Fitting a nanobody to an HxsD-like protein

A tyrosine sits on a helix of this HxsD-like protein from a Myxococcales bacterium, surrounded by the CDR2 residues of our starting nanobody. Every statement about binding here traces back to a computer prediction of the interface, and neither structures nor outcomes are measured.

Target sequence: MTQLRFHRELYHPEAVAEALSAFAAYAELTRADDDDAIVVEVAPRYPRHARRIVGELQNYALAKTIDRGGAR

Starting nanobody: EVQLVESGGGLVQAGGSLRLSCVASGITGGLEWMAWYRQPPGNERDWVATILEDIPSYADSVKGRFTVSRDNAKNTLYLQMNSLEPEDTATYYCWDVDRRIWGQGTLVTVSS

This is the structural model for those sequences.
Amino acid sequence: MTQLRFHRELYHPEAVAEALSAFAAYAELTRADDDDAIVVEVAPRYPRHARRIVGELQNYALAKTIDRGGAR
Amino acid sequence: EVQLVESGGGLVQAGGSLRLSCVASGITGGLEWMAWYRQPPGNERDWVATILEDIPSYADSVKGRFTVSRDNAKNTLYLQMNSLEPEDTATYYCWDVDRRIWGQGTLVTVSS
Repeated sequence: MTQLRFHRELYHPEAVAEALSAFAAYAELTRADDDDAIVVEVAPRYPRHARRIVGELQNYALAKTIDRGGAR
Repeated sequence: EVQLVESGGGLVQAGGSLRLSCVASGITGGLEWMAWYRQPPGNERDWVATILEDIPSYADSVKGRFTVSRDNAKNTLYLQMNSLEPEDTATYYCWDVDRRIWGQGTLVTVSS
């Protein structure tokens, strides 16, 4: 179980949503937002790949943020 | 140098099928984490499917119609596309997740 914080100054919310959709087969994802961030609890479904899944989820969200022109 | 080359695109009538291939060259360590994306004309590149080892994941728009698979002996990623619709018209790209390498793309056109 890993908690990720996608700070709203750094990540576009739609980019984060896209990442969660693309990774749903590889991790149980539970989203809760606070004032400063989209907070995601990540429970990888495949322990052998857990670190790679968590890391690539973050990379995907960042790449999609960049594609959208930044967090805002 | 690692290269990914897609093939198998073409013109097909709605309801038809195509099988795309993505052949990797210059690799060591195999094709463990691979994906297909597509870019419809005038639009952004959209995720289609991913395979991690033998575990596939699909976008909702293609579930039940598309199947991603891999032949490790041939270093080849496949996308079987059935029940094609005009909305599936796009350039299809393979993507190596770990190596962060795109292929050059193969065009699929689905006519109504």

That tyrosine is the target's Tyr26. Numbering runs sequentially along each chain, without an antibody scheme. All mutations are in the nanobody, and each variant is built on and compared with the reference, the best design so far.

Q: What does Pro56→Ser + Asp98→Phe do?

A: It gives a poorer predicted binder. Pro56 in CDR2 only grazes target Ala25 and Tyr26, while Asp98 in CDR3 forms a salt bridge with target Arg52. The variant has no reliable pose. Losing that charge pair or loosening the loop could be responsible.

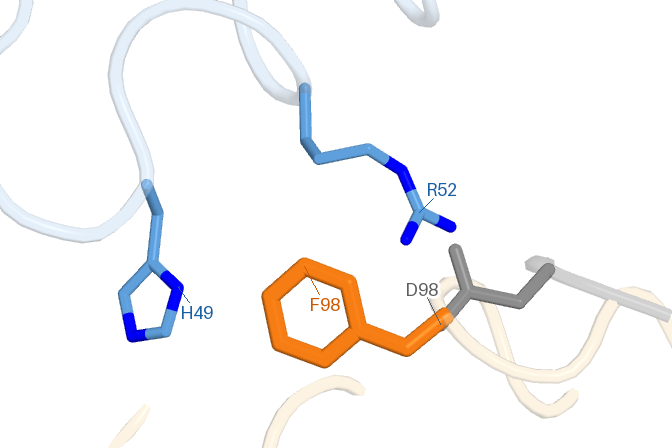
Asp98→Phe near His49 and Arg52, with the old side chain gray, the new one orange and target residues blue. The close-ups each come from a single predicted structure, whose polar contacts are dashed; only those that persist from model to model count as bonds in the text.

Q: How does Glu53→Asp + Val97→Asn fare?

A: Predicted binding is essentially unchanged. In CDR2, the shorter Asp53 keeps the salt bridge to target Arg48 and the hydrogen bond to target His49, but stops packing against the histidine. In CDR3, Asn97 only brushes target Glu56, where valine rests against it. The reference stays.

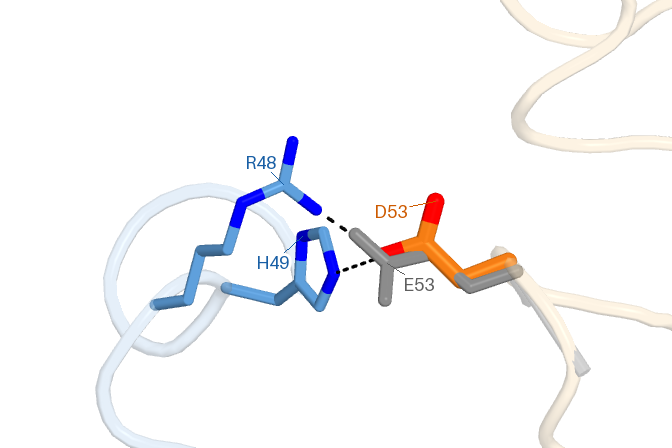
Glu53→Asp with target Arg48 and His49.

Q: What about Glu53→Leu + Pro56→Met?

A: The modelled interaction gets weaker, and its geometry is uncertain. Leucine cannot reproduce Glu53's polar bonds to target Arg48 and His49, and methionine lacks proline's backbone restraint. Either CDR2 mutation could explain the result.

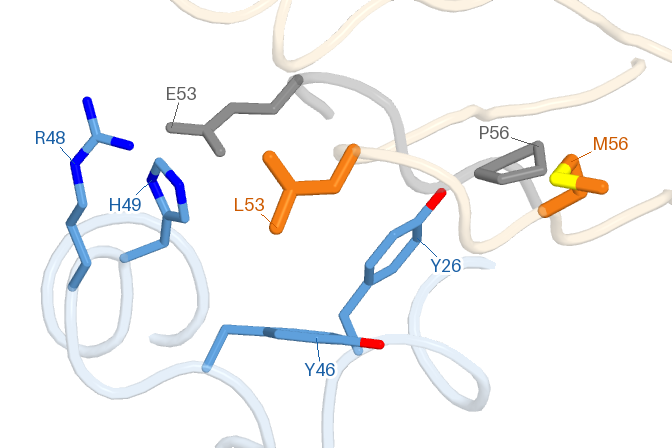
Glu53→Leu + Pro56→Met beside target Tyr26, Tyr46, Arg48 and His49.

Q: What follows from Ile55→Leu + Arg100→Ser?

A: The pair is expected to reduce affinity. Ile55 in CDR2 lies against target Tyr26 and Tyr46, with a backbone hydrogen bond to the former. Arg100 in CDR3 makes a salt bridge to target Glu56, which serine cannot do. Without a dependable pose, that loss is only a suspect.

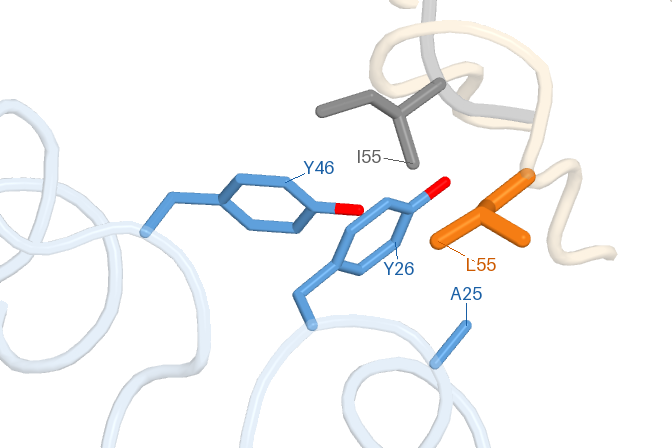
Ile55→Leu near target Ala25, Tyr26 and Tyr46.

Q: What happens with Val97→Lys alone?

A: It is predicted to diminish binding. Val97 rests against target Glu56, so a positive charge looks attractive, yet the model cannot place this variant with confidence. Perhaps the spot suits a compact side chain more than a long, charged one.

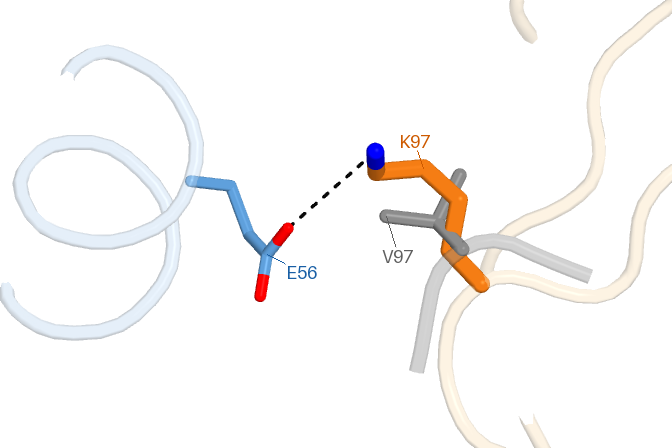
Val97→Lys next to target Glu56.

Q: And Leu52→Asp?

A: This is a poorer predicted binder, with no trustworthy pose. Leu52 in CDR2 nestles among target Tyr26, His49 and Ile53. Aspartate probably pays a price for shedding water in such largely nonpolar surroundings.

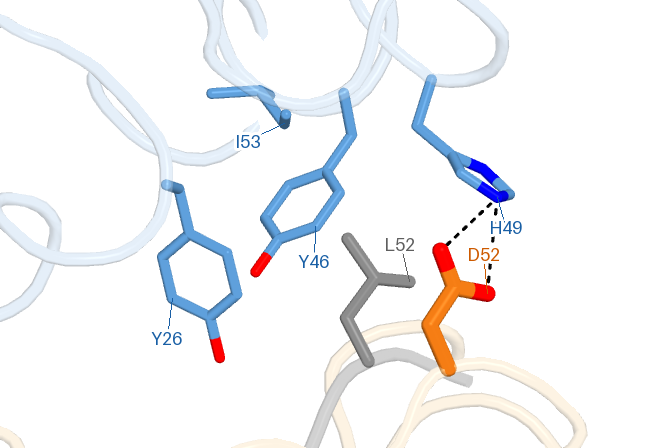
Leu52→Asp among target Tyr26, Tyr46, His49 and Ile53.

Q: How does Glu53→Trp + Ser57→Tyr compare?

A: The modelled interaction weakens, and the placement is unreliable. Tryptophan removes the charge that pairs with target Arg48, while tyrosine adds bulk where CDR2's little Ser57 meets target Tyr26. Lost charge and crowding are both plausible causes.

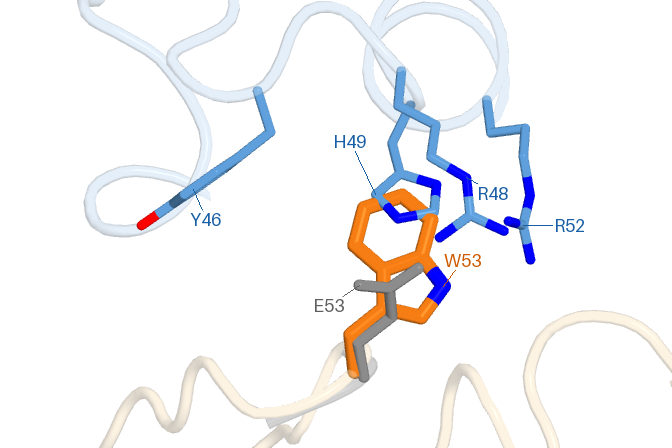
Glu53→Trp, laid onto the earlier design's pose, with target Tyr46, Arg48, His49 and Arg52.

Q: What comes of Leu52→Tyr + Val97→Arg?

A: Affinity is expected to fall, and no convincing pose emerges. Tyrosine may be too large for the space among target Tyr26, His49 and Ile53. Arginine repeats the long positive side chain by target Glu56, so either mutation could be at fault.

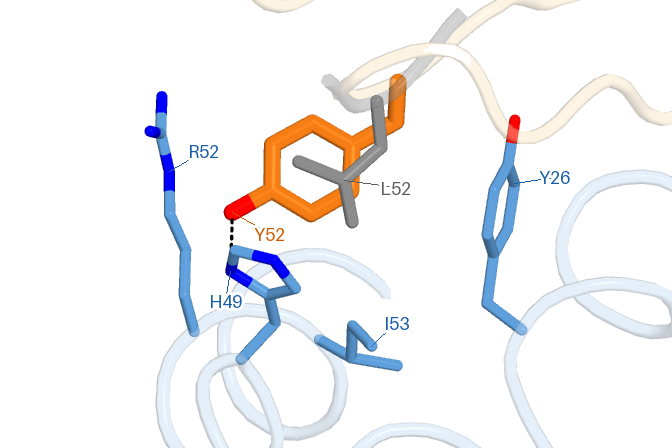
Leu52→Tyr with target Tyr26, His49, Arg52 and Ile53.

Q: What does Thr50→Phe + Ile55→Leu bring?

A: It is predicted to boost binding and becomes the reference. In CDR2, Thr50 touches target Tyr26 and makes a backbone hydrogen bond with it. Phe50 loses that bond but reaches the rings of target Phe23, Tyr26 and Tyr60. Leu55 keeps its own backbone bond to Tyr26, with its packing now confined to target Tyr46. Framework Arg45 loses a backbone bond to target Lys64. The two mutations' contributions cannot be separated here.

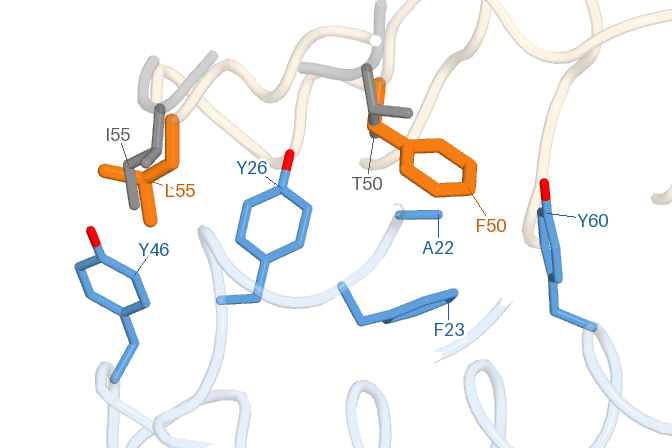
Thr50→Phe + Ile55→Leu with target Ala22, Phe23, Tyr26, Tyr46 and Tyr60.

Q: What about Phe50→Trp + Leu52→Val?

A: The modelled interaction gets far weaker, with no credible pose. Tryptophan may overfill the aromatic patch that Phe50 occupies. Valine may fall short of target Tyr26, His49 and Ile53, all within reach of Leu52.

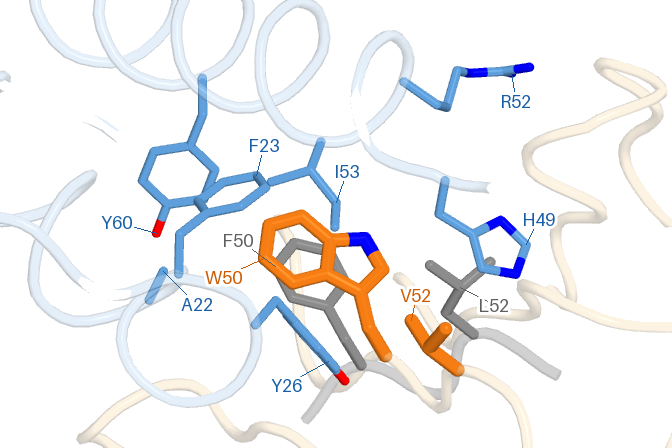
Phe50→Trp + Leu52→Val near target Phe23, Tyr26, His49, Ile53 and Tyr60.

Q: How does Ile51→His + Leu52→Ile fare?

A: It is a much poorer predicted binder, and its pose is uncertain. Ile51 hardly meets target Tyr26, so histidine might act by disturbing CDR2 itself. Isoleucine at 52 branches closer to the backbone than leucine, which here also makes a backbone hydrogen bond with Tyr26.

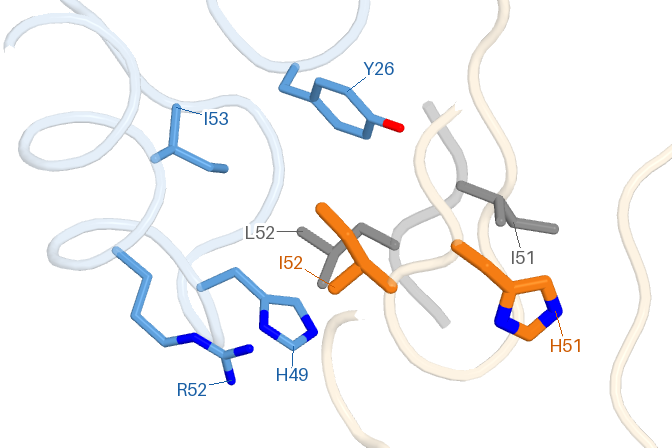
Ile51→His + Leu52→Ile beside target Tyr26, His49, Arg52 and Ile53.

Q: And Phe50→Arg + Leu52→Ile?

A: A large drop in affinity is expected, again without a reliable structure. Arginine puts a charge where Phe50 sits among target Phe23, Tyr26 and Tyr60. That may be costly, but the reshaped residue 52 could also contribute.

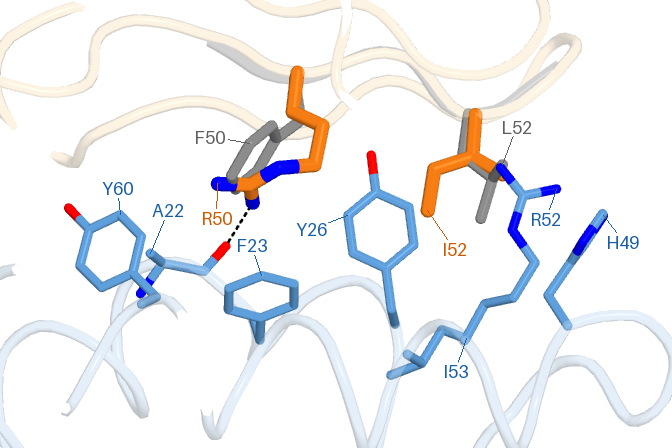
Phe50→Arg + Leu52→Ile near target Phe23, Tyr26, His49, Ile53 and Tyr60.

Q: What happens with Leu52→Ile + Asp98→Ser?

A: Predicted binding diminishes. Ile52 keeps leucine's neighbours and adds target Tyr46, but loses the backbone bond to target Tyr26, while Phe50 gains one. Ser98 escapes the like charge of target Glu56, yet trades its salt bridge to target Arg52 for a backbone hydrogen bond. Glu32 in CDR1 also loses its bridge to Arg52. Leaving that arginine without either partner may outweigh a new bridge between nanobody Asp46 and target Lys64.

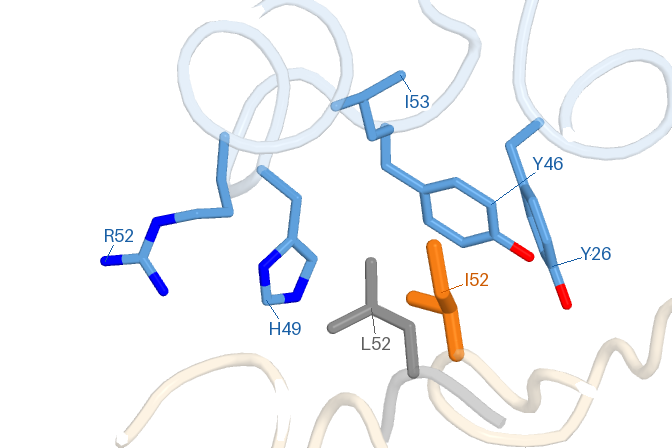
Leu52→Ile with target Tyr26, Tyr46, His49, Arg52 and Ile53.

Q: What does Trp33→Phe + Glu53→Asp do?

A: It yields a better predicted binder, which takes over as the reference. In CDR1, Trp33 spans target Phe23, Tyr26, Arg52, Ile53 and Glu56, whereas Phe33 touches only Arg52 and Glu56. Asp53 keeps the hydrogen bond to target His49, stops packing against it, and restores the salt bridge to target Arg48 that Glu53 lacks in the outgoing reference. Leu52 loses its backbone bond to Tyr26. The restored bridge or a less crowded interface may explain the gain.

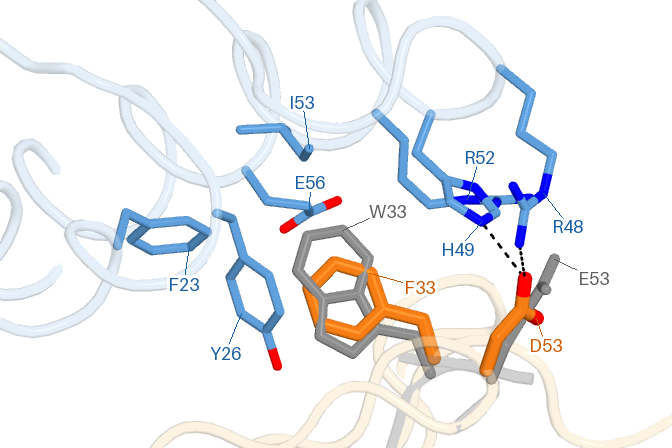
Trp33→Phe + Glu53→Asp with target Phe23, Tyr26, Arg48, His49, Arg52 and Glu56.

Q: How does Phe33→Tyr + Leu52→Ile compare?

A: The pair is expected to reduce affinity. Tyr33 meets the same target residues, Arg52 and Glu56, with no new bond for its hydroxyl. Ile52 loses touch with target Ile53, and Arg100 loses its salt bridge to Glu56. Those losses may outweigh a new backbone bond between Phe50 and target Tyr26.

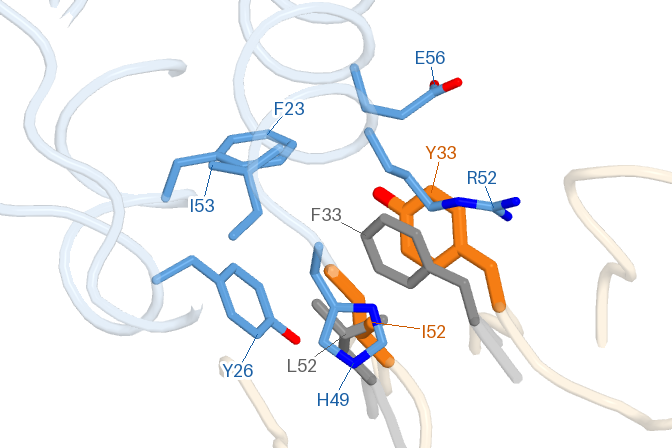
Phe33→Tyr + Leu52→Ile near target Phe23, Tyr26, His49, Arg52, Ile53 and Glu56.

Q: What follows from Phe50→Thr + Leu55→Ile?

A: The modelled interaction gets much weaker. Both positions return to their starting residues. Thr50 regains its backbone bond to target Tyr26 but gives up target Phe23 and Tyr60. Ile55 rests against Tyr26 as well as target Tyr46. These contacts alone do not explain so large a fall.

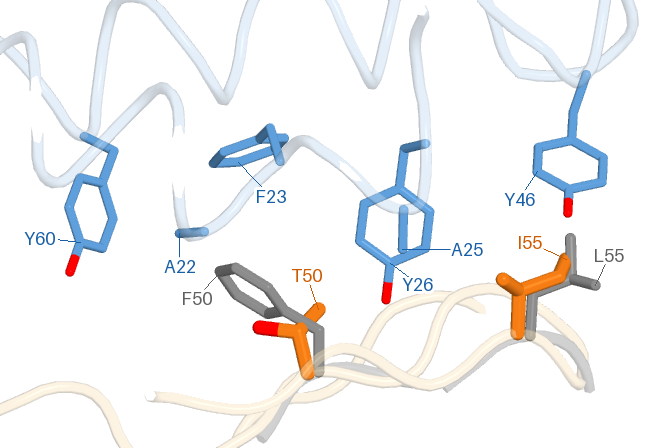
Phe50→Thr + Leu55→Ile with target Phe23, Tyr26, Tyr46 and Tyr60.

Q: And Phe50→Thr by itself?

A: It is expected to enhance affinity and is carried forward as the reference. Thr50 hydrogen-bonds to target Tyr26 and touches target Tyr60, giving up target Phe23. Phe33 shifts from target Arg52 to Tyr60, and framework Tyr37 gains packing and a hydrogen bond with target Glu18. Trp47 and Leu52 lose contact with target Tyr60 and His49, respectively. The smaller threonine may let its neighbours settle differently.

This variant differs from the previous one only at position 55, so in this setting the predictions strongly prefer leucine to isoleucine. Branching farther from the backbone may help it fit against the target's tyrosines.

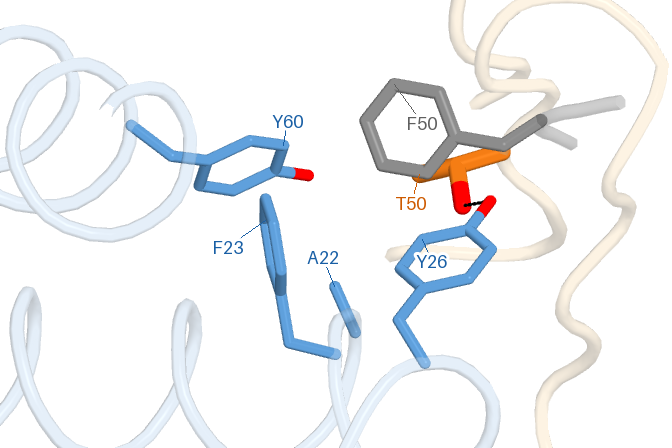
Phe50→Thr among target Ala22, Phe23, Tyr26 and Tyr60.

Q: What comes of Ser57→Ala + Arg100→Lys?

A: Predicted binding falls sharply, and the pose shifts. Ala57 still touches target Tyr26 but lacks the hydroxyl that bonds to the backbone of target Ala22. Lys100 forms a salt bridge with target Glu56, replacing arginine's hydrogen bond to target Asn59 and contact with target Ala63. Tyr37 lets go of target Glu18, and Phe33 leaves target Tyr60. Either original residue may help hold the preferred orientation.

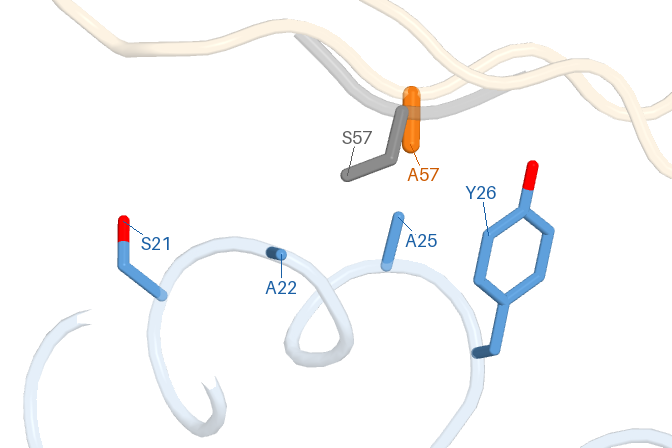
Ser57→Ala beside target Ser21, Ala22, Ala25 and Tyr26.

The best design overall carries Trp33→Phe + Glu53→Asp + Ile55→Leu, with Thr50 back as it began. It is a far better predicted binder than the start, and its interface is modelled with confidence.

Final nanobody: EVQLVESGGGLVQAGGSLRLSCVASGITGGLEFMAWYRQPPGNERDWVATILDDLPSYADSVKGRFTVSRDNAKNTLYLQMNSLEPEDTATYYCWDVDRRIWGQGTLVTVSS

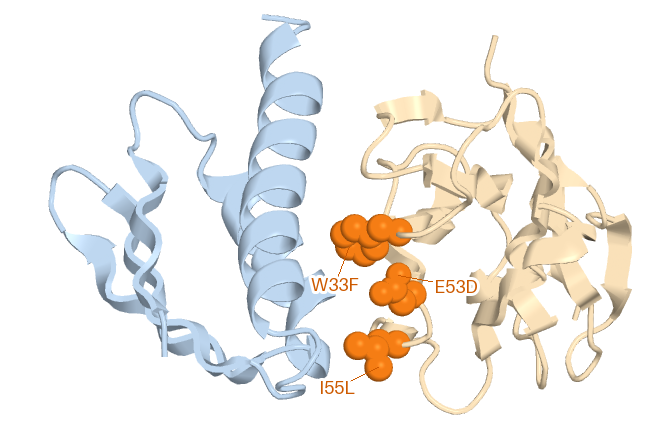
The whole final complex, with the target pale blue, the nanobody pale orange and side chains that differ from the start as orange spheres.

So what does this target want? The predictions favor a close CDR2 fit around its Tyr26, made by nanobody Thr50, Leu52, Leu55 and Ser57, with the threonine and serine supplying hydrogen bonds. Leucine at 55 is the best-isolated gain. Every replacement of Leu52 fares worse, although only aspartate is tried alone.

Target Tyr60 forms another hub, met by nanobody Phe33, Tyr37, Thr50, Trp95 and Val97. Aromatic and compact side chains suit it, and with Phe33 and Leu55 present, threonine at 50 is preferred to phenylalanine. Around these hubs, the final model pairs the acidic Glu32 and Asp53 with target Arg52, Tyr37 with target Glu18, and Asp98 and Arg100 with target Asn59.

The predictions argue against aspartate at nanobody position 52, lysine at 97 and isoleucine at 55. On the less direct evidence of paired mutations, they also discourage removing the acid at 53 or 98, putting tryptophan or arginine at 50, and replacing Ser57 or Arg100.